A tryptophan on a helix marks the binding site of the target, a Pedobacter transcriptional regulator with an XRE-family HTH domain. The binder is a 93-residue minibinder. Every structure and every verdict on binding here is computed, not measured.

Target sequence: MKTNVEIGLKPKSPFSTNLKWFRENERISQAALAEKIGSNQKNIAAYESGRAYAPYDILIKMADTFGIKVDELIRDFNSKKSIRDFNPMN

Starting binder: SYEVNITVFIDPKDIKDYKPGDPELERKFRESAREIARQVTQLMEDHVREGEKESREELLRLRQRIIENVLRPLMKDPDDPKLEIRIGIRKLN

In silico complex, binder last:
Amino acid sequence: MKTNVEIGLKPKSPFSTNLKWFRENERISQAALAEKIGSNQKNIAAYESGRAYAPYDILIKMADTFGIKVDELIRDFNSKKSIRDFNPMN
Amino acid sequence: SYEVNITVFIDPKDIKDYKPGDPELERKFRESAREIARQVTQLMEDHVREGEKESREELLRLRQRIIENVLRPLMKDPDDPKLEIRIGIRKLN
């Protein structure tokens, strides 16, 4: 059993927060994600810090990598859907 | 066995006596994170050992209540803490 807890102030950007959440829970480094989607680590770091926004083609590739809709990356988090399995009952 | 990843975000407007950059707040966040992790781990281990058949949603709601209880003293409205709680769960091989 392994439990990791992080508490912080809510960032203003849903995209940056959602991207980091999905990437870390998939256990993918920024560099590894960049390689999968044809980007680079500096871009991923900029997206997760809110310094830049991803172009539409990159958003689609991120969503495909995580197996989610682009909507889940760009909209405010819905706390009623707060619990997510990663590699659950495949 | 399981890995549980919990992220909690709190809007500064909902924090009691919020002061930007307050190191006391950051310390309280770290202490609360450790206590939440301890209680969630214990709850998960108890349910796994007992062969728990409760709906997964009910079990996760109990974990969410742990988070709210631990963080309630830091919040302006203790009856509605207004936490954004994200829980990722992964079955370990």

The binder's first strand pairs with target K2 to G8, and its second with target S82 to F86. Both reach the tryptophan, W21, while the binder's first helix covers target T3, V5 and I7. All changes are in the binder. Each mutant is built on and compared with the reference, the best design up to that point.

In E26M+E84D, helical E26 has no lasting target contact, while E84, on the second strand, forms a salt bridge with target K10 and lies against F77. The modelled interface improves, and this mutant becomes the reference. D84 keeps the salt bridge and M26 grazes target L9. A shorter acid may suit the lysine, but the two changes are not separated.

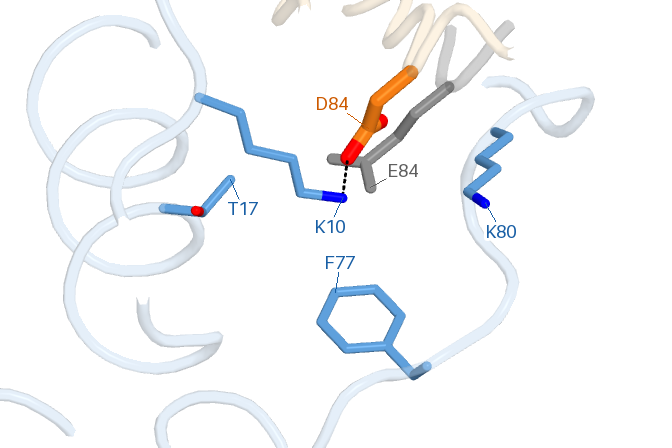
E84D beside target K10 and F77, with the old side chain gray, the new one orange and target residues blue. Each close-up shows one of several predicted models, with close polar atoms joined by dashes; the text goes by what most predictions agree on, which may be fewer bonds.

F29M+I36F+L60I+R86T alters helical residues that cover target I7 to L9 (F29), V5 (I36) and I83 (L60), along with R86, which hydrogen-bonds to target N18 and rests on W21. The mutant is a far poorer predicted binder. No reliable binding mode emerges, possibly because several packing surfaces are reshaped at once.

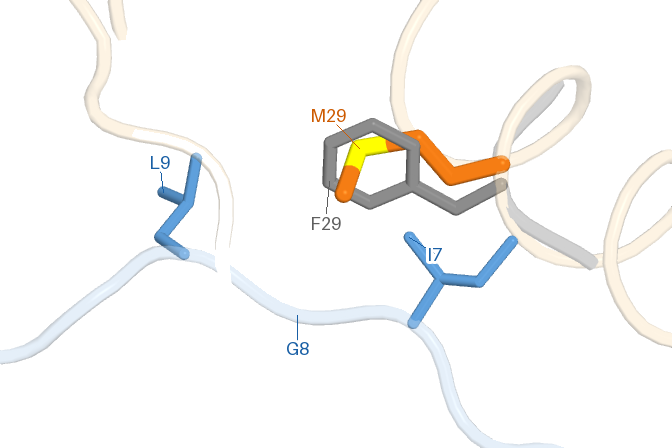
F29M, laid onto the reference pose, near target I7, G8 and L9.

In E52G+R63H+G88N+I89T, E52 and R63 have no stable target contact. On the second strand, G88 skims target W21 and N25, and I89 packs against I83 and pairs with the backbone of R84 and F86. Predicted affinity is much higher, and all four changes are carried forward. N88 now lies against target W21 and N25, plausibly filling space that glycine leaves empty, while T89 gives up the backbone pairing. The strand appears to slip by two residues, since binder I85 takes over the pairing with target S82 and R84 that I87 provides in the starting design. No single change can be credited.

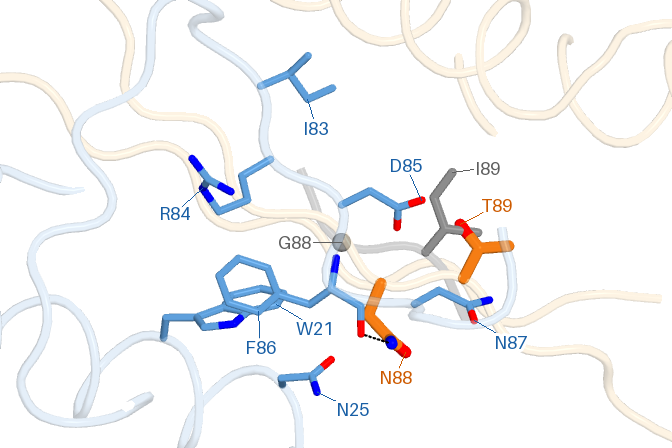
G88N and I89T among target W21, N25, I83, R84 and F86.

E3D+F29Y+S32A+N88A changes E3, which contacts target K2 and hydrogen-bonds to N4; F29, over target I7 to L9; S32, at the fringe of I7; and N88, against W21 and N25. It underperforms in silico. D3 forms a salt bridge with target R27, but Y29 retains only I7, and A88 trades N25 for F86. The new ion pair may not repay the lost packing.

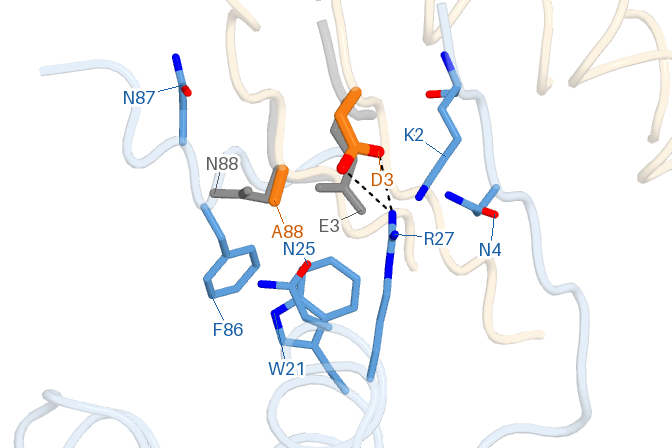
N88A and E3D with target K2, N4, W21, N25 and R27.

In Y2E+A37P+E57P+L92K, Y2 lies against target M1 and pairs with K2, A37 touches T3, L92 touches K2, and E57 is clear of the target. The modelled interface deteriorates sharply. E2 keeps the backbone pairing but leaves M1, and K92 loses K2, which carries the same charge. The prolines, which lack a backbone NH, may also distort both binder helices.

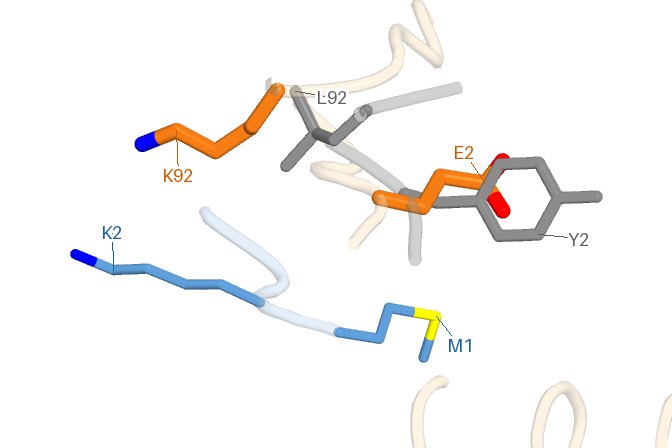
Y2E and L92K near target M1 and K2.

T7M+V8E+S32V+I85L involves both strands. T7 rests on target W21 and hydrogen-bonds to E24, V8 pairs with E6 and G8 and packs against I7, and I85 pairs with S82 and R84 and packs against I83. Helical S32 just reaches target I7. The combination is expected to hurt greatly, and the binder finds no dependable placement. Putting a charge against the target's nonpolar I7 is one likely cause.

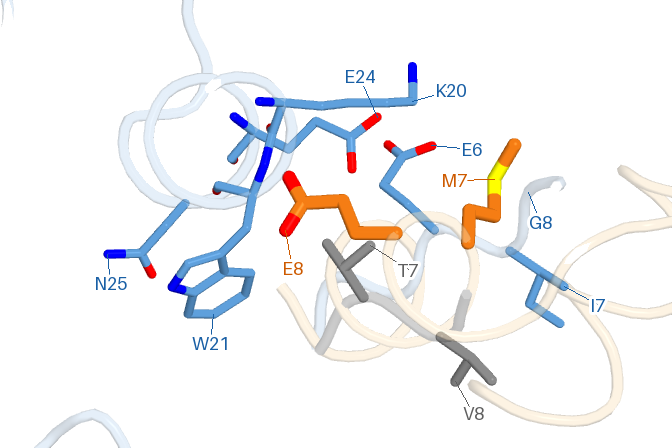
V8E and T7M, overlaid on the reference pose, with target E6, I7, W21 and E24.

In I10Y+A33E+R56E+R86L, I10 pairs with target G8 and K10, A33 covers V5 and I7, R56 forms a salt bridge with D85, and R86 contacts N18, W21 and F86. Predicted affinity is much lower. Y10 keeps the pairing and E33 bonds to the backbone of target I7, but E56 loses the salt bridge and L86 the hydrogen bond to N18. Those losses, and an acid on a nonpolar patch, probably outweigh the gains.

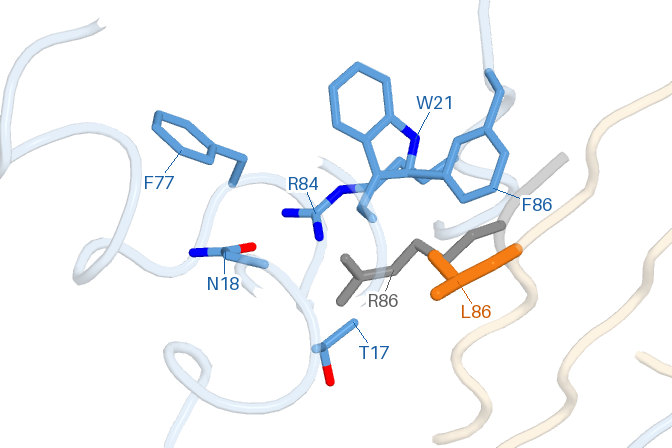
R86L beside target T17, N18, W21 and F86.

T7I+L60F+L71M changes T7, at target W21 and E24, and two residues of the second helix: L60, against target D85, and L71, against target I7. This is a poorer predicted binder. The new isoleucine touches W21 and E24 without a hydrogen bond, F60 adds target I83, and M71 keeps its contact. Binder F9 loses W21 and R56 loses its salt bridge, suggesting that the bulkier residues displace their neighbours.

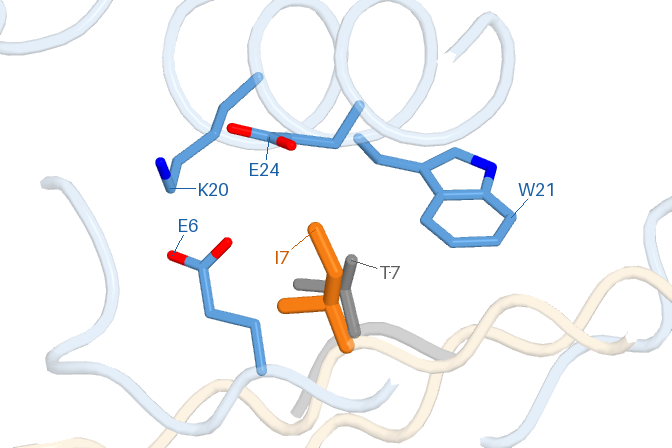
T7I near target E6, K20, W21 and E24.

E3D+F29T+A33Q+N88D replaces the residues facing target K2 and N4 (E3), I7 to L9 (F29), V5 and I7 (A33), and W21 and N25 (N88). It underperforms by a wide margin in silico. D3 again reaches target R27, Q33 bonds to the backbone of I7, and D88 bonds to N87. However, T29 covers only I7 and D88 leaves W21, so polar bonds seem a poor exchange for packing here.

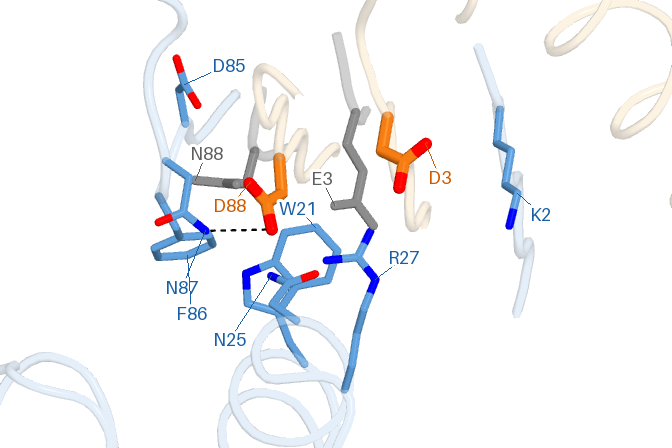
N88D and E3D with target K2, W21, N25, R27 and N87.

In E68A+I85V+L92F, helical E68 hydrogen-bonds to target S82, I85 pairs with S82 and R84 while packing against I83, and L92 touches K2. The modelled interface deteriorates greatly. A68 and F92 have no lasting target contact, and V85 only brushes S82 and I83 without backbone pairing. This edge of the interface appears to loosen.

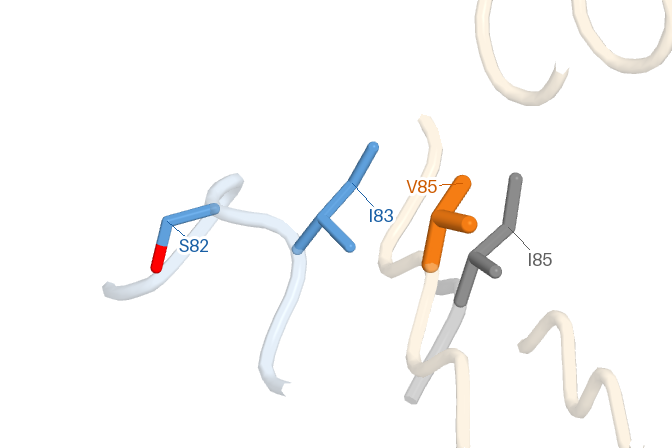
I85V next to target S82 and I83.

S1N+E3P+F9H changes S1, which grazes target M1; E3, at K2 and N4; and F9, which spans K10, P11, T17, K20 and W21. Predicted affinity falls steeply. N1 bonds to the backbone of M1, but H9 loses K20 and W21, and P3 scarcely reaches K2. Binder Y2 also loses its backbone pairing, consistent with proline disrupting the strand.

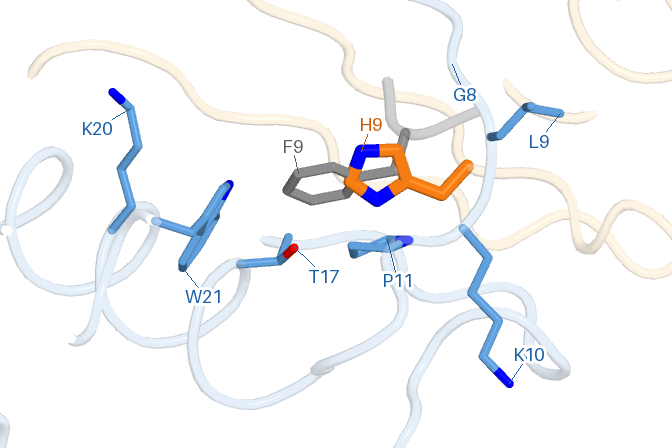
F9H among target K10, P11, T17, K20 and W21.

In E3Q+F9M+R56D+L92Q, E3 and L92 both touch target K2, F9 extends from K10 to W21, and R56 is paired with the acidic D85. The mutant is a much poorer predicted binder. Q3 bonds to target R27, Q92 leaves K2, and D56 contacts F86 instead of forming the salt bridge. M9, like histidine, misses K20 and W21, which suggests that the phenyl ring fits this surface better.

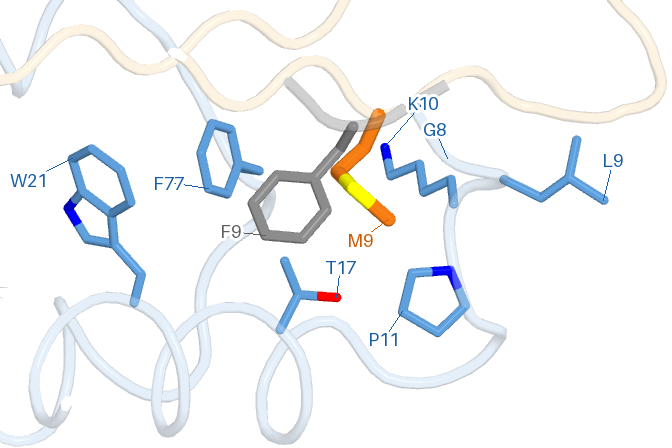
F9M with target G8, L9, K10, T17 and W21.

V4F+I6R+A37P+L60Y alters V4 and I6, which pair with target K2, N4 and E6, with I6 also lying against V5. A37 touches target T3 and L60 touches D85. These changes are expected to hurt severely. The complex has no trustworthy arrangement, perhaps because a large ring and a charge crowd the paired strand while proline disturbs the helix beside it.

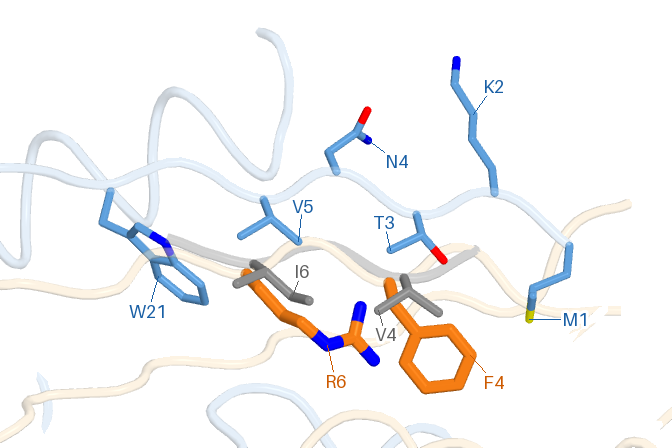
I6R and V4F along target K2, T3, N4 and V5.

I85L+L92F changes only I85, paired with target S82 and R84, and L92, against K2. The modelled interface deteriorates strongly. L85 still touches target I83 but loses the backbone pairing, and F92 leaves K2. Since valine also loses the pairing, position 85 may need isoleucine's combination of size and beta-branching. Both mutants contain L92F, however, which could itself be responsible.

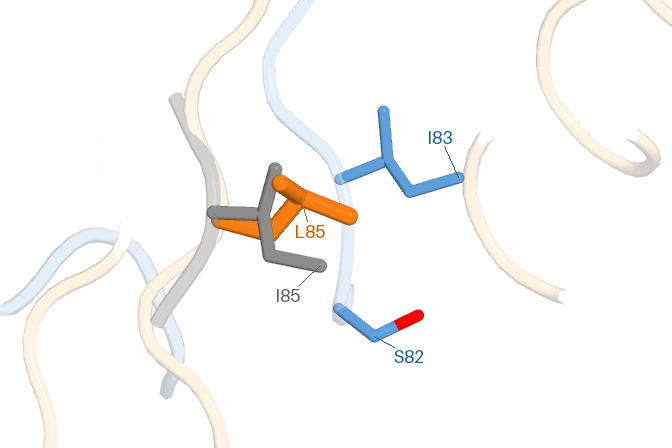
I85L beside target S82 and I83.

In T7N+V8H+F29Y+L92Y, T7 contacts target W21 and E24, V8 and F29 both pack against target I7, and L92 touches K2. The mutant badly underperforms in silico, and its position on the target is uncertain. Removing two adjacent beta-branched residues, which favor strands, may undermine the pairing, as with T7M and V8E.

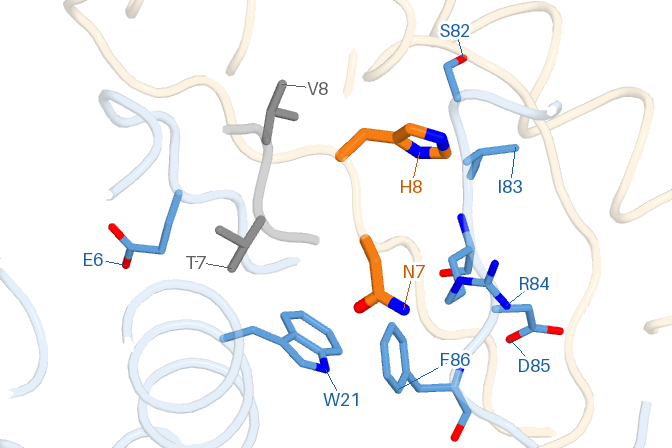
V8H and T7N, placed on the reference pose, with target E6, W21 and R84 among the residues drawn.

T7V+D11R+E54L changes T7, which rests on target W21 and bonds to E24, and two loop residues: D11, which just reaches target K10, and E54, which has no stable contact. Predicted affinity is higher, and this mutant becomes the reference. V7 lies against target E6, W21 and E24, R11 lies against K10, and L54 stays clear of the target. The hydrogen bond to E24 is thus dispensable in this combination. Valine may help by keeping threonine's shape while offering the tryptophan a nonpolar surface, though its effect is not isolated.

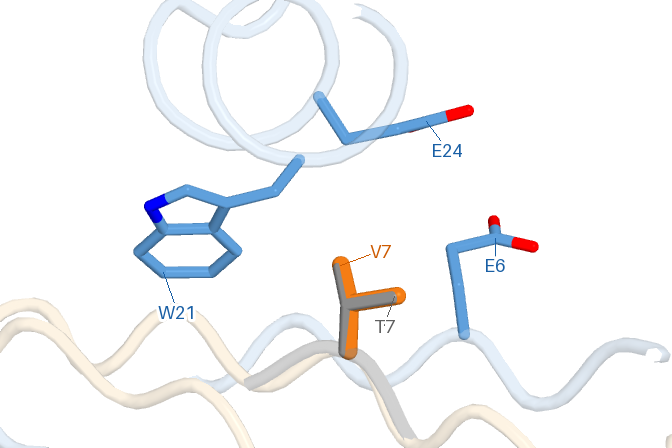
T7V against target E6, W21 and E24.

In Y2F+I10Q+P12A+N88Q, Y2 contacts target M1 and M89 and pairs with K2, and I10 touches I7 and pairs with G8 and K10. P12 skims target L9 and K10, and N88 lies against W21, N25 and N87. The result is a far poorer predicted binder with no well-defined binding mode. A polar residue at position 10 or a longer amide at 88 could be disruptive, but no contacts are available to decide.

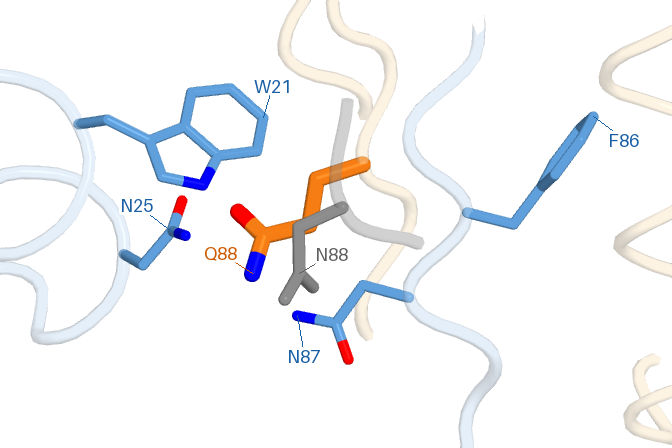
N88Q near target W21, N25, F86 and N87.

V7I+R11D+H63I changes V7, against target E6, W21 and E24; R11, against K10; and H63, which grazes I83. The modelled interface deteriorates substantially. The isoleucine at position 7 keeps W21 and E24 but loses E6, while D11 and I63 make only glancing contacts. Both mutants with isoleucine at 7 fall behind, hinting at a size limit, although this one also undoes D11R. The small contact differences do not explain so large a drop.

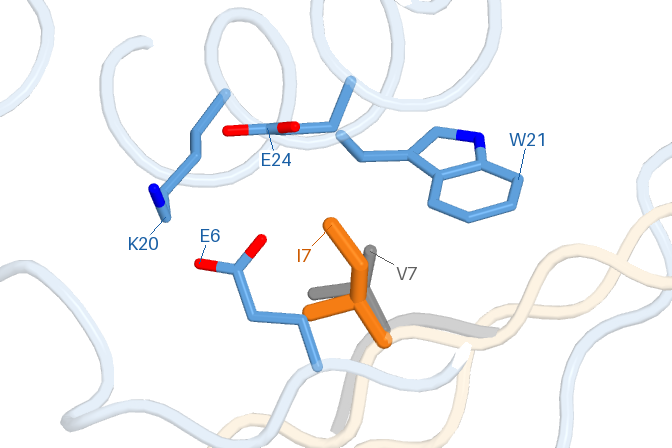
V7I with target E6, K20, W21 and E24.

The best design overall carries T7V+D11R+E26M+E52G+E54L+R63H+E84D+G88N+I89T. It is a far better predicted binder than the starting design, and its interface is modelled with confidence.

Final binder: SYEVNIVVFIRPKDIKDYKPGDPELMRKFRESAREIARQVTQLMEDHVREGGKLSREELLRLHQRIIENVLRPLMKDPDDPKLDIRINTRKLN

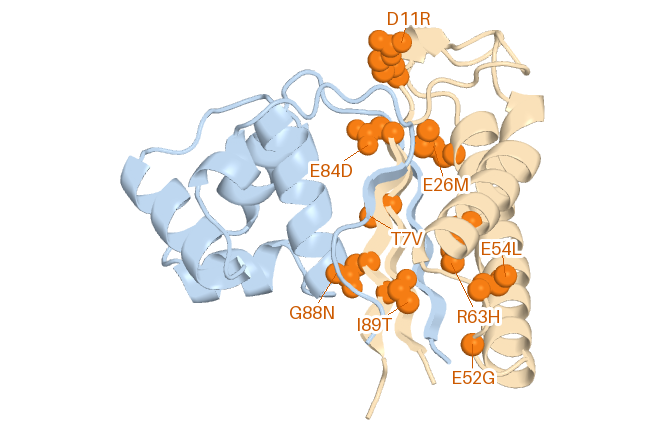
The whole final complex, with the target pale blue, the binder pale orange and side chains that differ from the start as orange spheres.

The predictions favor a binder that pairs with both target strands and surrounds W21, although every mutant combines changes and preferences at single positions remain inferences. On the first strand, they favor nonpolar, beta-branched residues at binder positions 4, 6, 8 and 10, with Y2 over target M1. On the second, they favor isoleucines at 85 and 87, pairing with target S82 to F86. Around W21, the preferred binder residues are a compact valine at 7, phenylalanine at 9, arginine at 86 reaching target N18, and asparagine at 88 against target N25.

The binder's first helix should cover target V5, I7 and L9 with nonpolar groups such as F29, A33 and I36. At the edges, the favored designs have an acid at 84 for target K10, arginine at 56 for target D85, and glutamate at 68 for target S82. The predictions argue against prolines in the strands or helices, charged or bulky replacements along the paired core, and new polar bonds gained at the cost of packing on the target's W21 or its I7 to L9 stretch.